# Substitutions in a minibinder against purine nucleoside phosphorylase

The target is purine nucleoside phosphorylase from Gammaproteobacteria: MIGIIGGSSLKSLKQMVIQKKEVVRTPFGIPSSPIILGTLFGAPIAFLARHGVQHTIPPHLINYRANIWALHHVGCQEIYAFSAMCSINDNISVKDIVIPDQLIDYTWDRKSTFFNSQIETVQYTEFLEPYSSQARQKLIHAASEQSQPYHDNATYAITQGPRYETRAEIERYQRDGCHVIGMTGMPEASLAQEIQADYAVCGLVTNVNTGNQQISHREIIANLNQTDQVFDGLLSALLTQPA

The starting design is a 70-residue minibinder: MSRIDLDQLSGEEIRALFQALAKEYPDDPDVQTFADILNGGDFDDAEVAEYFSAYQENFSDAIAEYFEQR

Computed backbone of the complex, before any changes:
Amino acid sequence: MIGIIGGSSLKSLKQMVIQKKEVVRTPFGIPSSPIILGTLFGAPIAFLARHGVQHTIPPHLINYRANIWALHHVGCQEIYAFSAMCSINDNISVKDIVIPDQLIDYTWDRKSTFFNSQIETVQYTEFLEPYSSQARQKLIHAASEQSQPYHDNATYAITQGPRYETRAEIERYQRDGCHVIGMTGMPEASLAQEIQADYAVCGLVTNVNTGNQQISHREIIANLNQTDQVFDGLLSALLTQPA
Amino acid sequence: MSRIDLDQLSGEEIRALFQALAKEYPDDPDVQTFADILNGGDFDDAEVAEYFSAYQENFSDAIAEYFEQR
């Protein structure tokens, strides 16, 4: 079964045929939303809204452990996450699709592992490649069939939020080799790796911030409101590919 | 003093309880998430009661503290 994690850029799946909604019980607390089970473009899927049903959970309060555990529990072996991203690179524009191949975690104080001494033996997870190459290739193929420009590699800076970044922070991320920023990419990716799921993230660029511009919330919201139509073709191409 | 019998709450009473808890405890992410699920999840009263029963222990301290402060 394919898991889909929606964010600000994909809040719901309007074309999904819903079979069941389930609030999954987890040993790590309550997931952000019910798991919606059903079919989309003929494929069986599980959908989870990372920010909650009414989009009220800020990025630093998301229970990433409960979310990833819940998708694993319902049988997801492939997980595709969707996120709004800010570009900090001159070659990546608003409405471009970005499929990162690397990340740098700038978050702090997020509960980031399933392993503890009370429940399971600690395993030290390999993470040099934070995204599944198979999952990334399926996203890249789906993006290549769309009319929007896409970028088939990038380094994704994950910031704590909910405040936006300072000029100096943006300059730091650029010097560190990052191309795009978001607030929800970690610990989601590392938790997916801990459960050995094929995980990748698809970003839609909603704004550009090179440190010399004020951030326009109104412009970001306008770009987010246009994202549902952008993803219909991409999701169809993604979900009709051979396993 | 009379105690709230959590097992006797209707789905409507459970929704109202979590709306009140979410207002009282804005920094409790489990309360905020569960209130959001109950208010936005399009569940009937039986489903609300089932999910509350499943997670009742997770909220026992918050519920007890809320009623002690009354």

The site is mostly loops, where the target offers hydrophobic side chains (V23, I30, P34, I57) among accessible backbone groups. From binder helix 3, T33 rests against target S32 and I57, F34 against target I30, and I37 against target S33 and P34, while D36 hydrogen-bonds to the target's V53–Q54 loop. Binder F43, in the following loop, meets target P34. From helix 4, binder Y51, Y55 and F59 together cover target V23, R25 and I30.

All structures here, and all gains, losses and neutral results, are computational estimates rather than measurements.

## 1. D36H

D36H lowers predicted affinity. The binder's aspartate hydrogen-bonds to the backbone of target V53 and Q54 and to the Q54 side chain, whereas the mutant cannot be placed reliably. A compact carboxylate probably suits this loop better than an imidazole ring. The starting design remains the current lead.

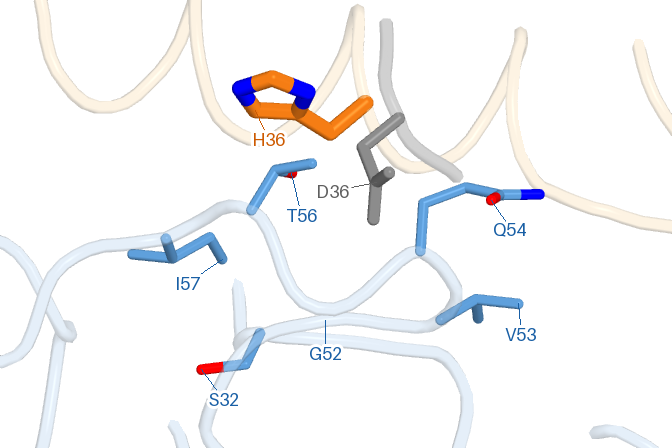
D36H beside target V53, Q54 and T56, with the old side chain in gray, the new one in orange and target residues in blue. These views use one predicted model apiece and draw its polar contacts as dashes; the discussion ignores those that don't recur across predictions.

## 2. D36F

D36F is also inferior by the score. Phenylalanine's side chain cannot replace the aspartate's hydrogen bonds, and no dependable binding mode emerges. Extra hydrophobic surface seems a poor exchange for polar contacts with this target loop.

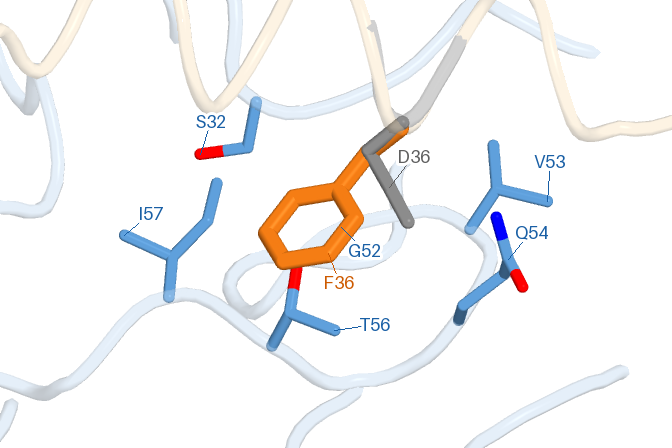
D36F laid onto the earlier design's pose, near target V53, Q54 and T56.

## 3. T33I/F34W/D36P

The triple substitution T33I/F34W/D36P is computed to be unfavorable. It alters three contacting residues of helix 3 and leaves the binder's position uncertain. Proline removes the carboxylate and may distort the helix, but its effect cannot be separated from the added bulk at binder positions 33 and 34.

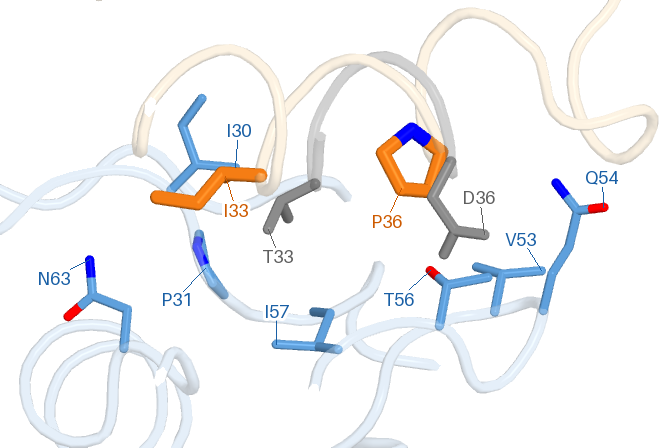
D36P and T33I laid onto the earlier design's pose, with target I30, V53, Q54 and I57.

## 4. D30L

With D30L, predicted affinity is lower. Binder D30, on helix 3, only grazes target I30 and N63. Leucine might seem a natural partner for that isoleucine, yet the mutant has no convincing placement. Polarity may matter here, though the sparse original contacts do not establish why.

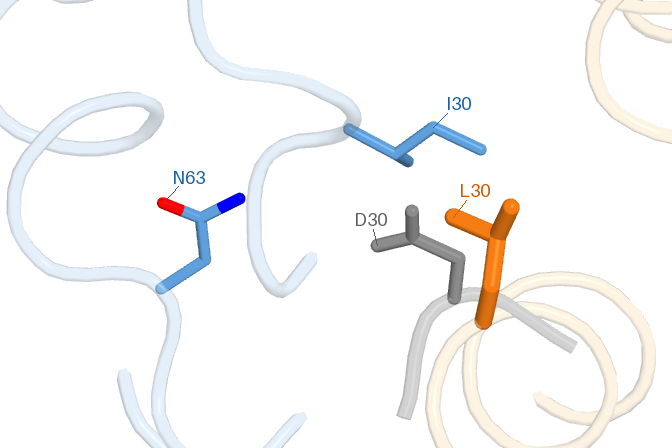
D30L near target I30 and N63.

## 5. D30F/T33I

D30F/T33I is inferior to the current lead by the score. Binder T33 originally lies against target S32 and I57; the mutant's contacts are too uncertain to read. The result fits a dislike of hydrophobic residues at binder position 30, but T33I could also be responsible.

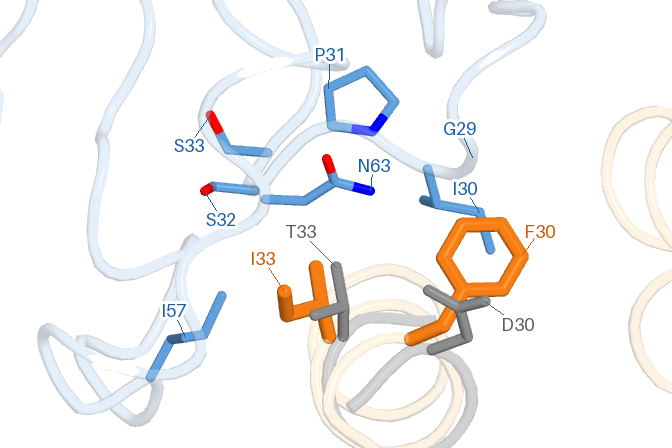
T33I and D30F laid onto the earlier design's pose, among target I30, S32, I57 and N63.

## 6. D36T/I37A/D42N

Predicted affinity falls with D36T/I37A/D42N, so the starting design still leads. The binder gives up the D36 carboxylate, most of the I37 side chain that meets target S33 and P34, and a loop charge close to target K21. Any of these could hurt, and there is no trustworthy complex to distinguish them.

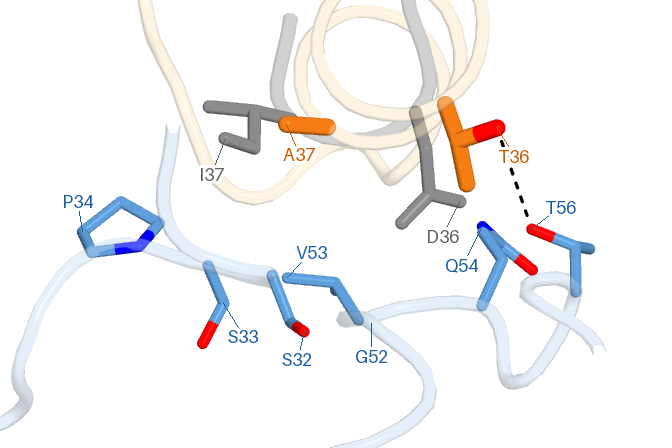
D36T and I37A with target S33, P34, V53 and Q54.

## 7. F34W/N39H/Y55F

F34W/N39H/Y55F leaves predicted affinity about the same and is not kept. The tryptophan reaches target V23 as well as I30, the histidine remains at the fringe of target Q54, and binder D42 gains a salt bridge to target K21. Binder F55 preserves the tyrosine's packing but, lacking the hydroxyl, loses the hydrogen bond to the target V24 backbone. Gains and losses may cancel.

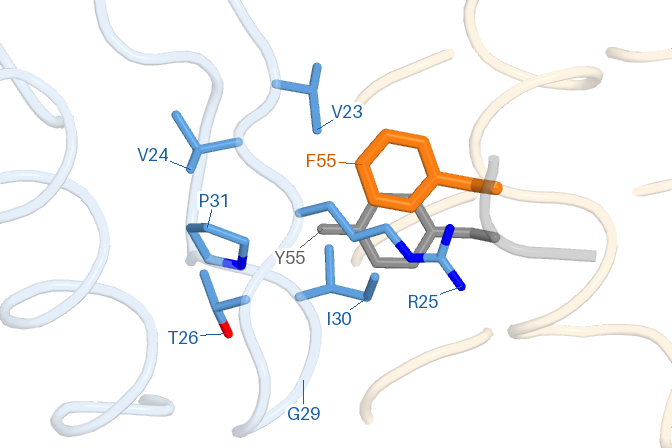
Y55F beside target V23, V24, R25 and I30.

## 8. D30E

D30E is computed to be favorable and becomes the current lead. Where aspartate hardly reaches target I30, glutamate lies against it and hydrogen-bonds to its backbone. The extra methylene apparently supplies reach while retaining the carboxylate that leucine and phenylalanine lack.

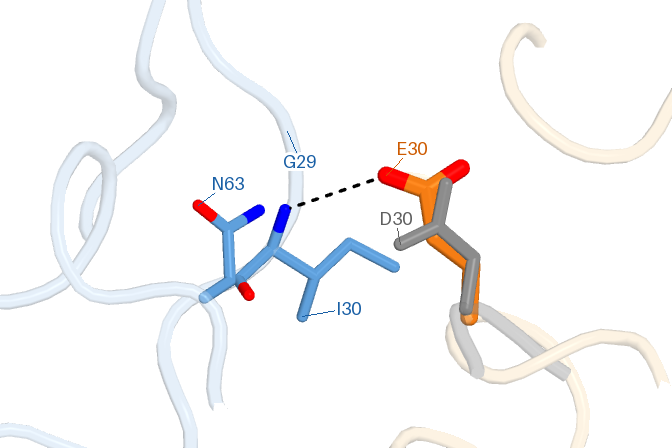
D30E with target G29, I30 and N63.

## 9. P29Q

Adding P29Q gives higher predicted affinity, and it is carried forward. On helix 3, proline's glancing contact with target L61 becomes real packing by the longer glutamine, a plausible source of the gain. Binder Y55 also picks up packing against target V24. Meanwhile, binder T33 loses target I57, and binder D36 and D42 lose hydrogen bonds to target T56 and K21, respectively, so the change is not purely local.

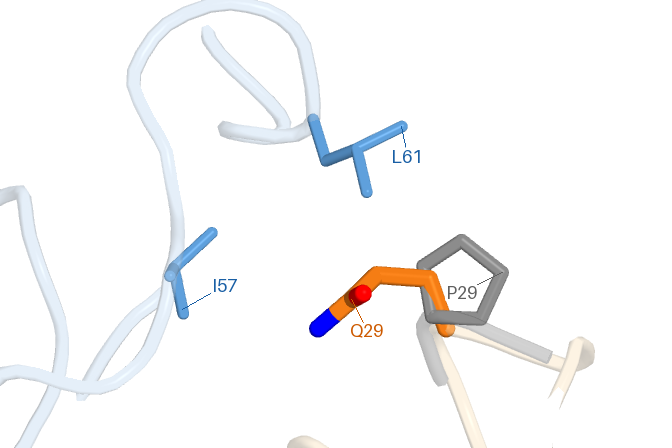
P29Q near target I57 and L61.

## 10. Q8R/I37T/G41M

The Q8R/I37T/G41M mutant is superior by the score and takes over as the current lead. Binder G41, in a loop, only skims target K21 and V53; methionine nestles among target K21, P34, I36 and V53. Binder T37 keeps target P34 and trades S33 for V53, while position 8, on helix 1, has no consistent contact before or after.

Elsewhere, binder T33 and D36 recover target I57 and T56, respectively. Binder F34 loses target I30, and binder Y51 and Y55 lose hydrogen bonds to the target backbone at K21 and R25. Filling a largely hydrophobic patch with methionine is an attractive explanation, but no mutant isolates it.

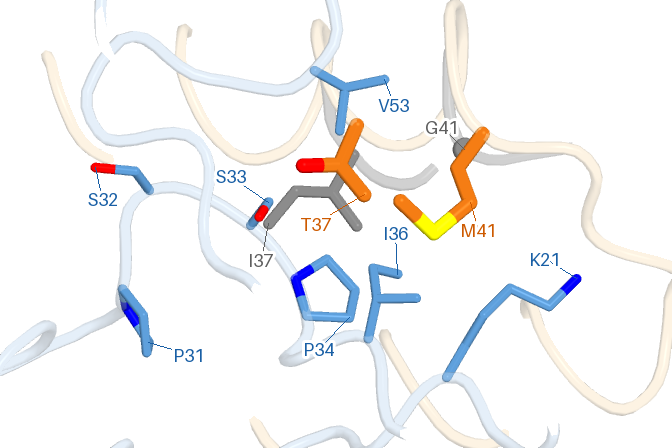
I37T and G41M among target K21, P34, I36 and V53.

## 11. E30A/Y55D/N58K

Predicted affinity is far lower for E30A/Y55D/N58K, which is discarded. Alanine cannot make the glutamate's hydrogen bond to target I30, and aspartate replaces a ring spread across target V23, V24, R25, I30 and P31. Binder N58, on helix 4, is only peripheral. Removing two anchors together probably explains the drop, although the mutant yields no reliable geometry to inspect.

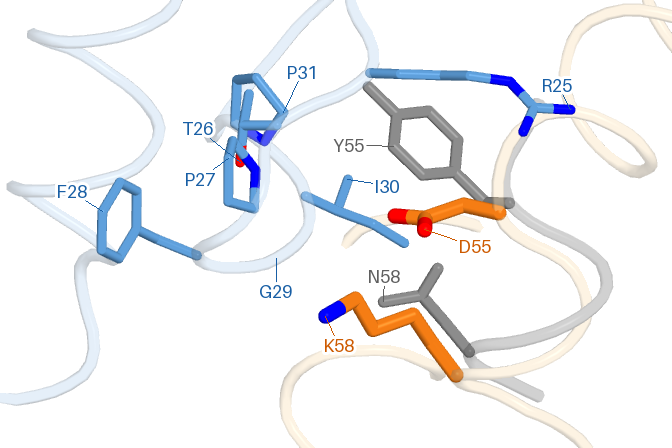
Y55D and N58K near target R25, G29, I30 and P31.

## 12. G11A/N39Q

G11A/N39Q raises predicted affinity, and both substitutions join the current lead. Binder N39 scarcely meets target Q54, whereas the longer glutamine packs against it and forms a hydrogen bond. Binder position 11 makes no lasting contact, but alanine could stabilize helix 2, so either change may contribute.

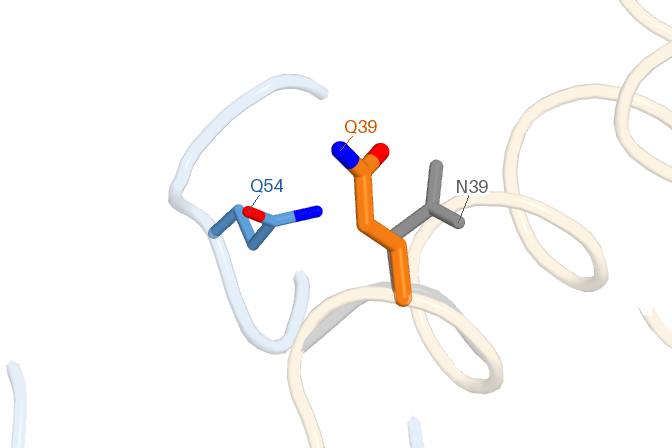
N39Q beside target Q54.

## 13. E24R

E24R is computed to be essentially neutral and is not retained. Neither side chain at this helix 2 position engages the target steadily, which probably explains why reversing the charge matters so little.

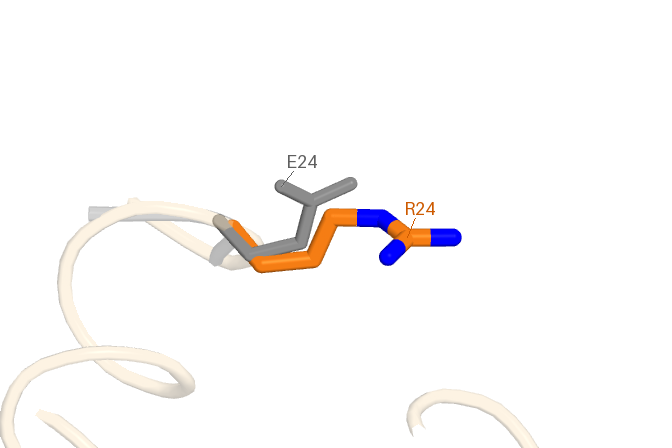
E24R, with no target residue close enough to be drawn.

## 14. D5E/Y55Q/Q69N

By the score, D5E/Y55Q/Q69N is inferior, and the current lead stands. Binder Q55 keeps the hydrogen bond to the target V24 backbone and the contact with I30, but loses target V23 and R25. Binder positions 5 and 69 have no persistent contacts. Alongside the neutral mutant containing Y55F, this suggests that the ring matters more than the hydrogen bond, though both mutants carry other substitutions.

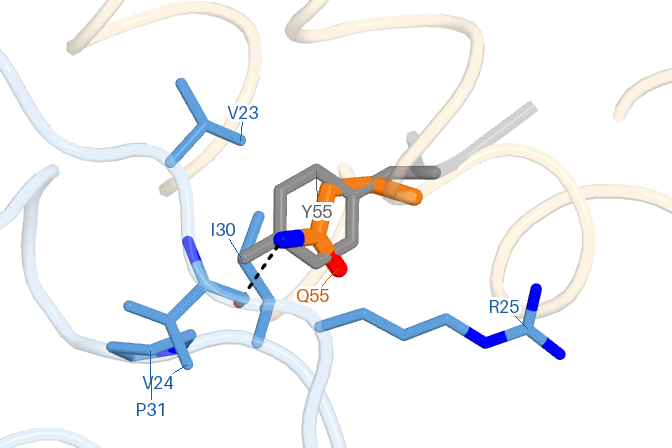
Y55Q with target V23, V24, R25 and I30.

## 15. F59V

Predicted affinity is roughly unchanged by F59V, so phenylalanine stays. The smaller valine on helix 4 nearly loses contact with target I30, and binder Y55 shifts some packing from target R25 to V24. The ring at binder position 59 appears dispensable, perhaps because other residues also cover target I30.

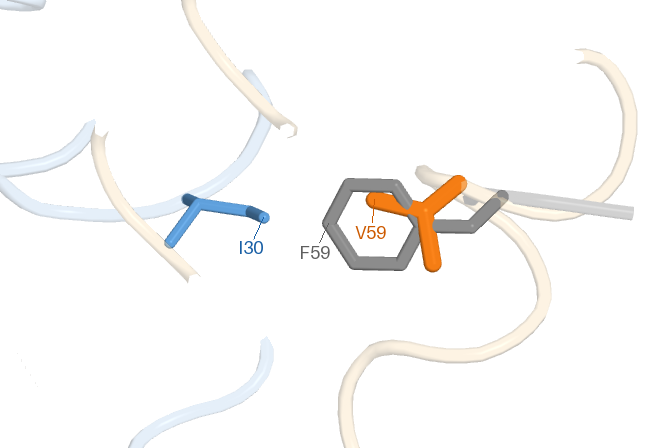
F59V beside target I30.

## 16. I4A/A35N/N58H

I4A/A35N/N58H is computed to be favorable and is adopted. Binder positions 4 and 35 make no steady target contact, H58 only brushes target I30, and binder Q39 actually loses its interactions with target Q54. The contacts do not explain this gain.

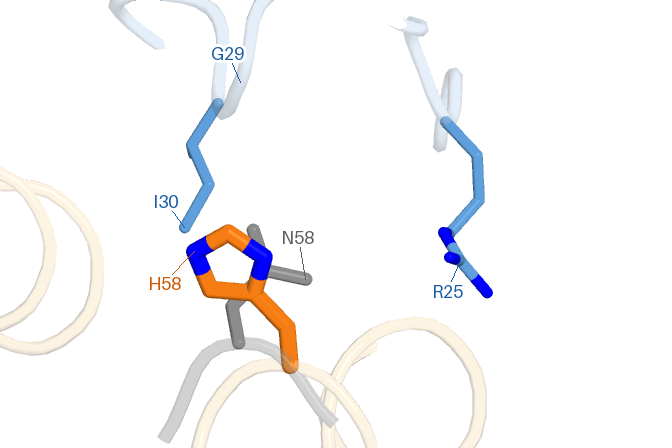
N58H near target R25, G29 and I30.

## The final design and what the target wants

The best design overall carries I4A/Q8R/G11A/P29Q/D30E/A35N/I37T/N39Q/G41M/N58H. Its predicted affinity is far higher than the starting design's, and its interface is modelled with confidence.

Its sequence is: MSRADLDRLSAEEIRALFQALAKEYPDDQEVQTFNDTLQGMDFDDAEVAEYFSAYQEHFSDAIAEYFEQR

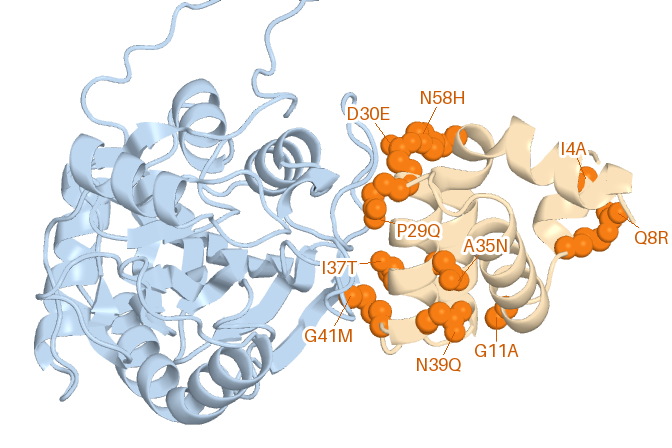
The whole final complex, with the target in pale blue, the binder in pale orange and side chains that differ from the start as orange spheres.

The predictions favor carboxylates on helix 3 that reach the target's loop backbone: binder E30 for target I30, and binder D36 for target V53 and Q54, with a further hydrogen bond to T56. Around them, binder Q29 reaches target L61, and binder T33 sits against target S32 and I57.

They also favor broad packing. The flexible, hydrophobic binder M41 spans target K21, P34, I36 and V53, with the smaller binder T37 alongside. An aromatic ring at binder position 55 covers target V23, R25 and I30. In the final model, binder Y51 adds packing against target V23 and P34, and binder E47 forms a salt bridge with target K21.

The predictions argue against rings at binder position 36, hydrophobic replacements at 30 and, less cleanly, nonaromatic polar residues at 55. Binder positions 24 and 59 tolerate the substitutions tried, while the individual value of those adopted in groups remains unresolved.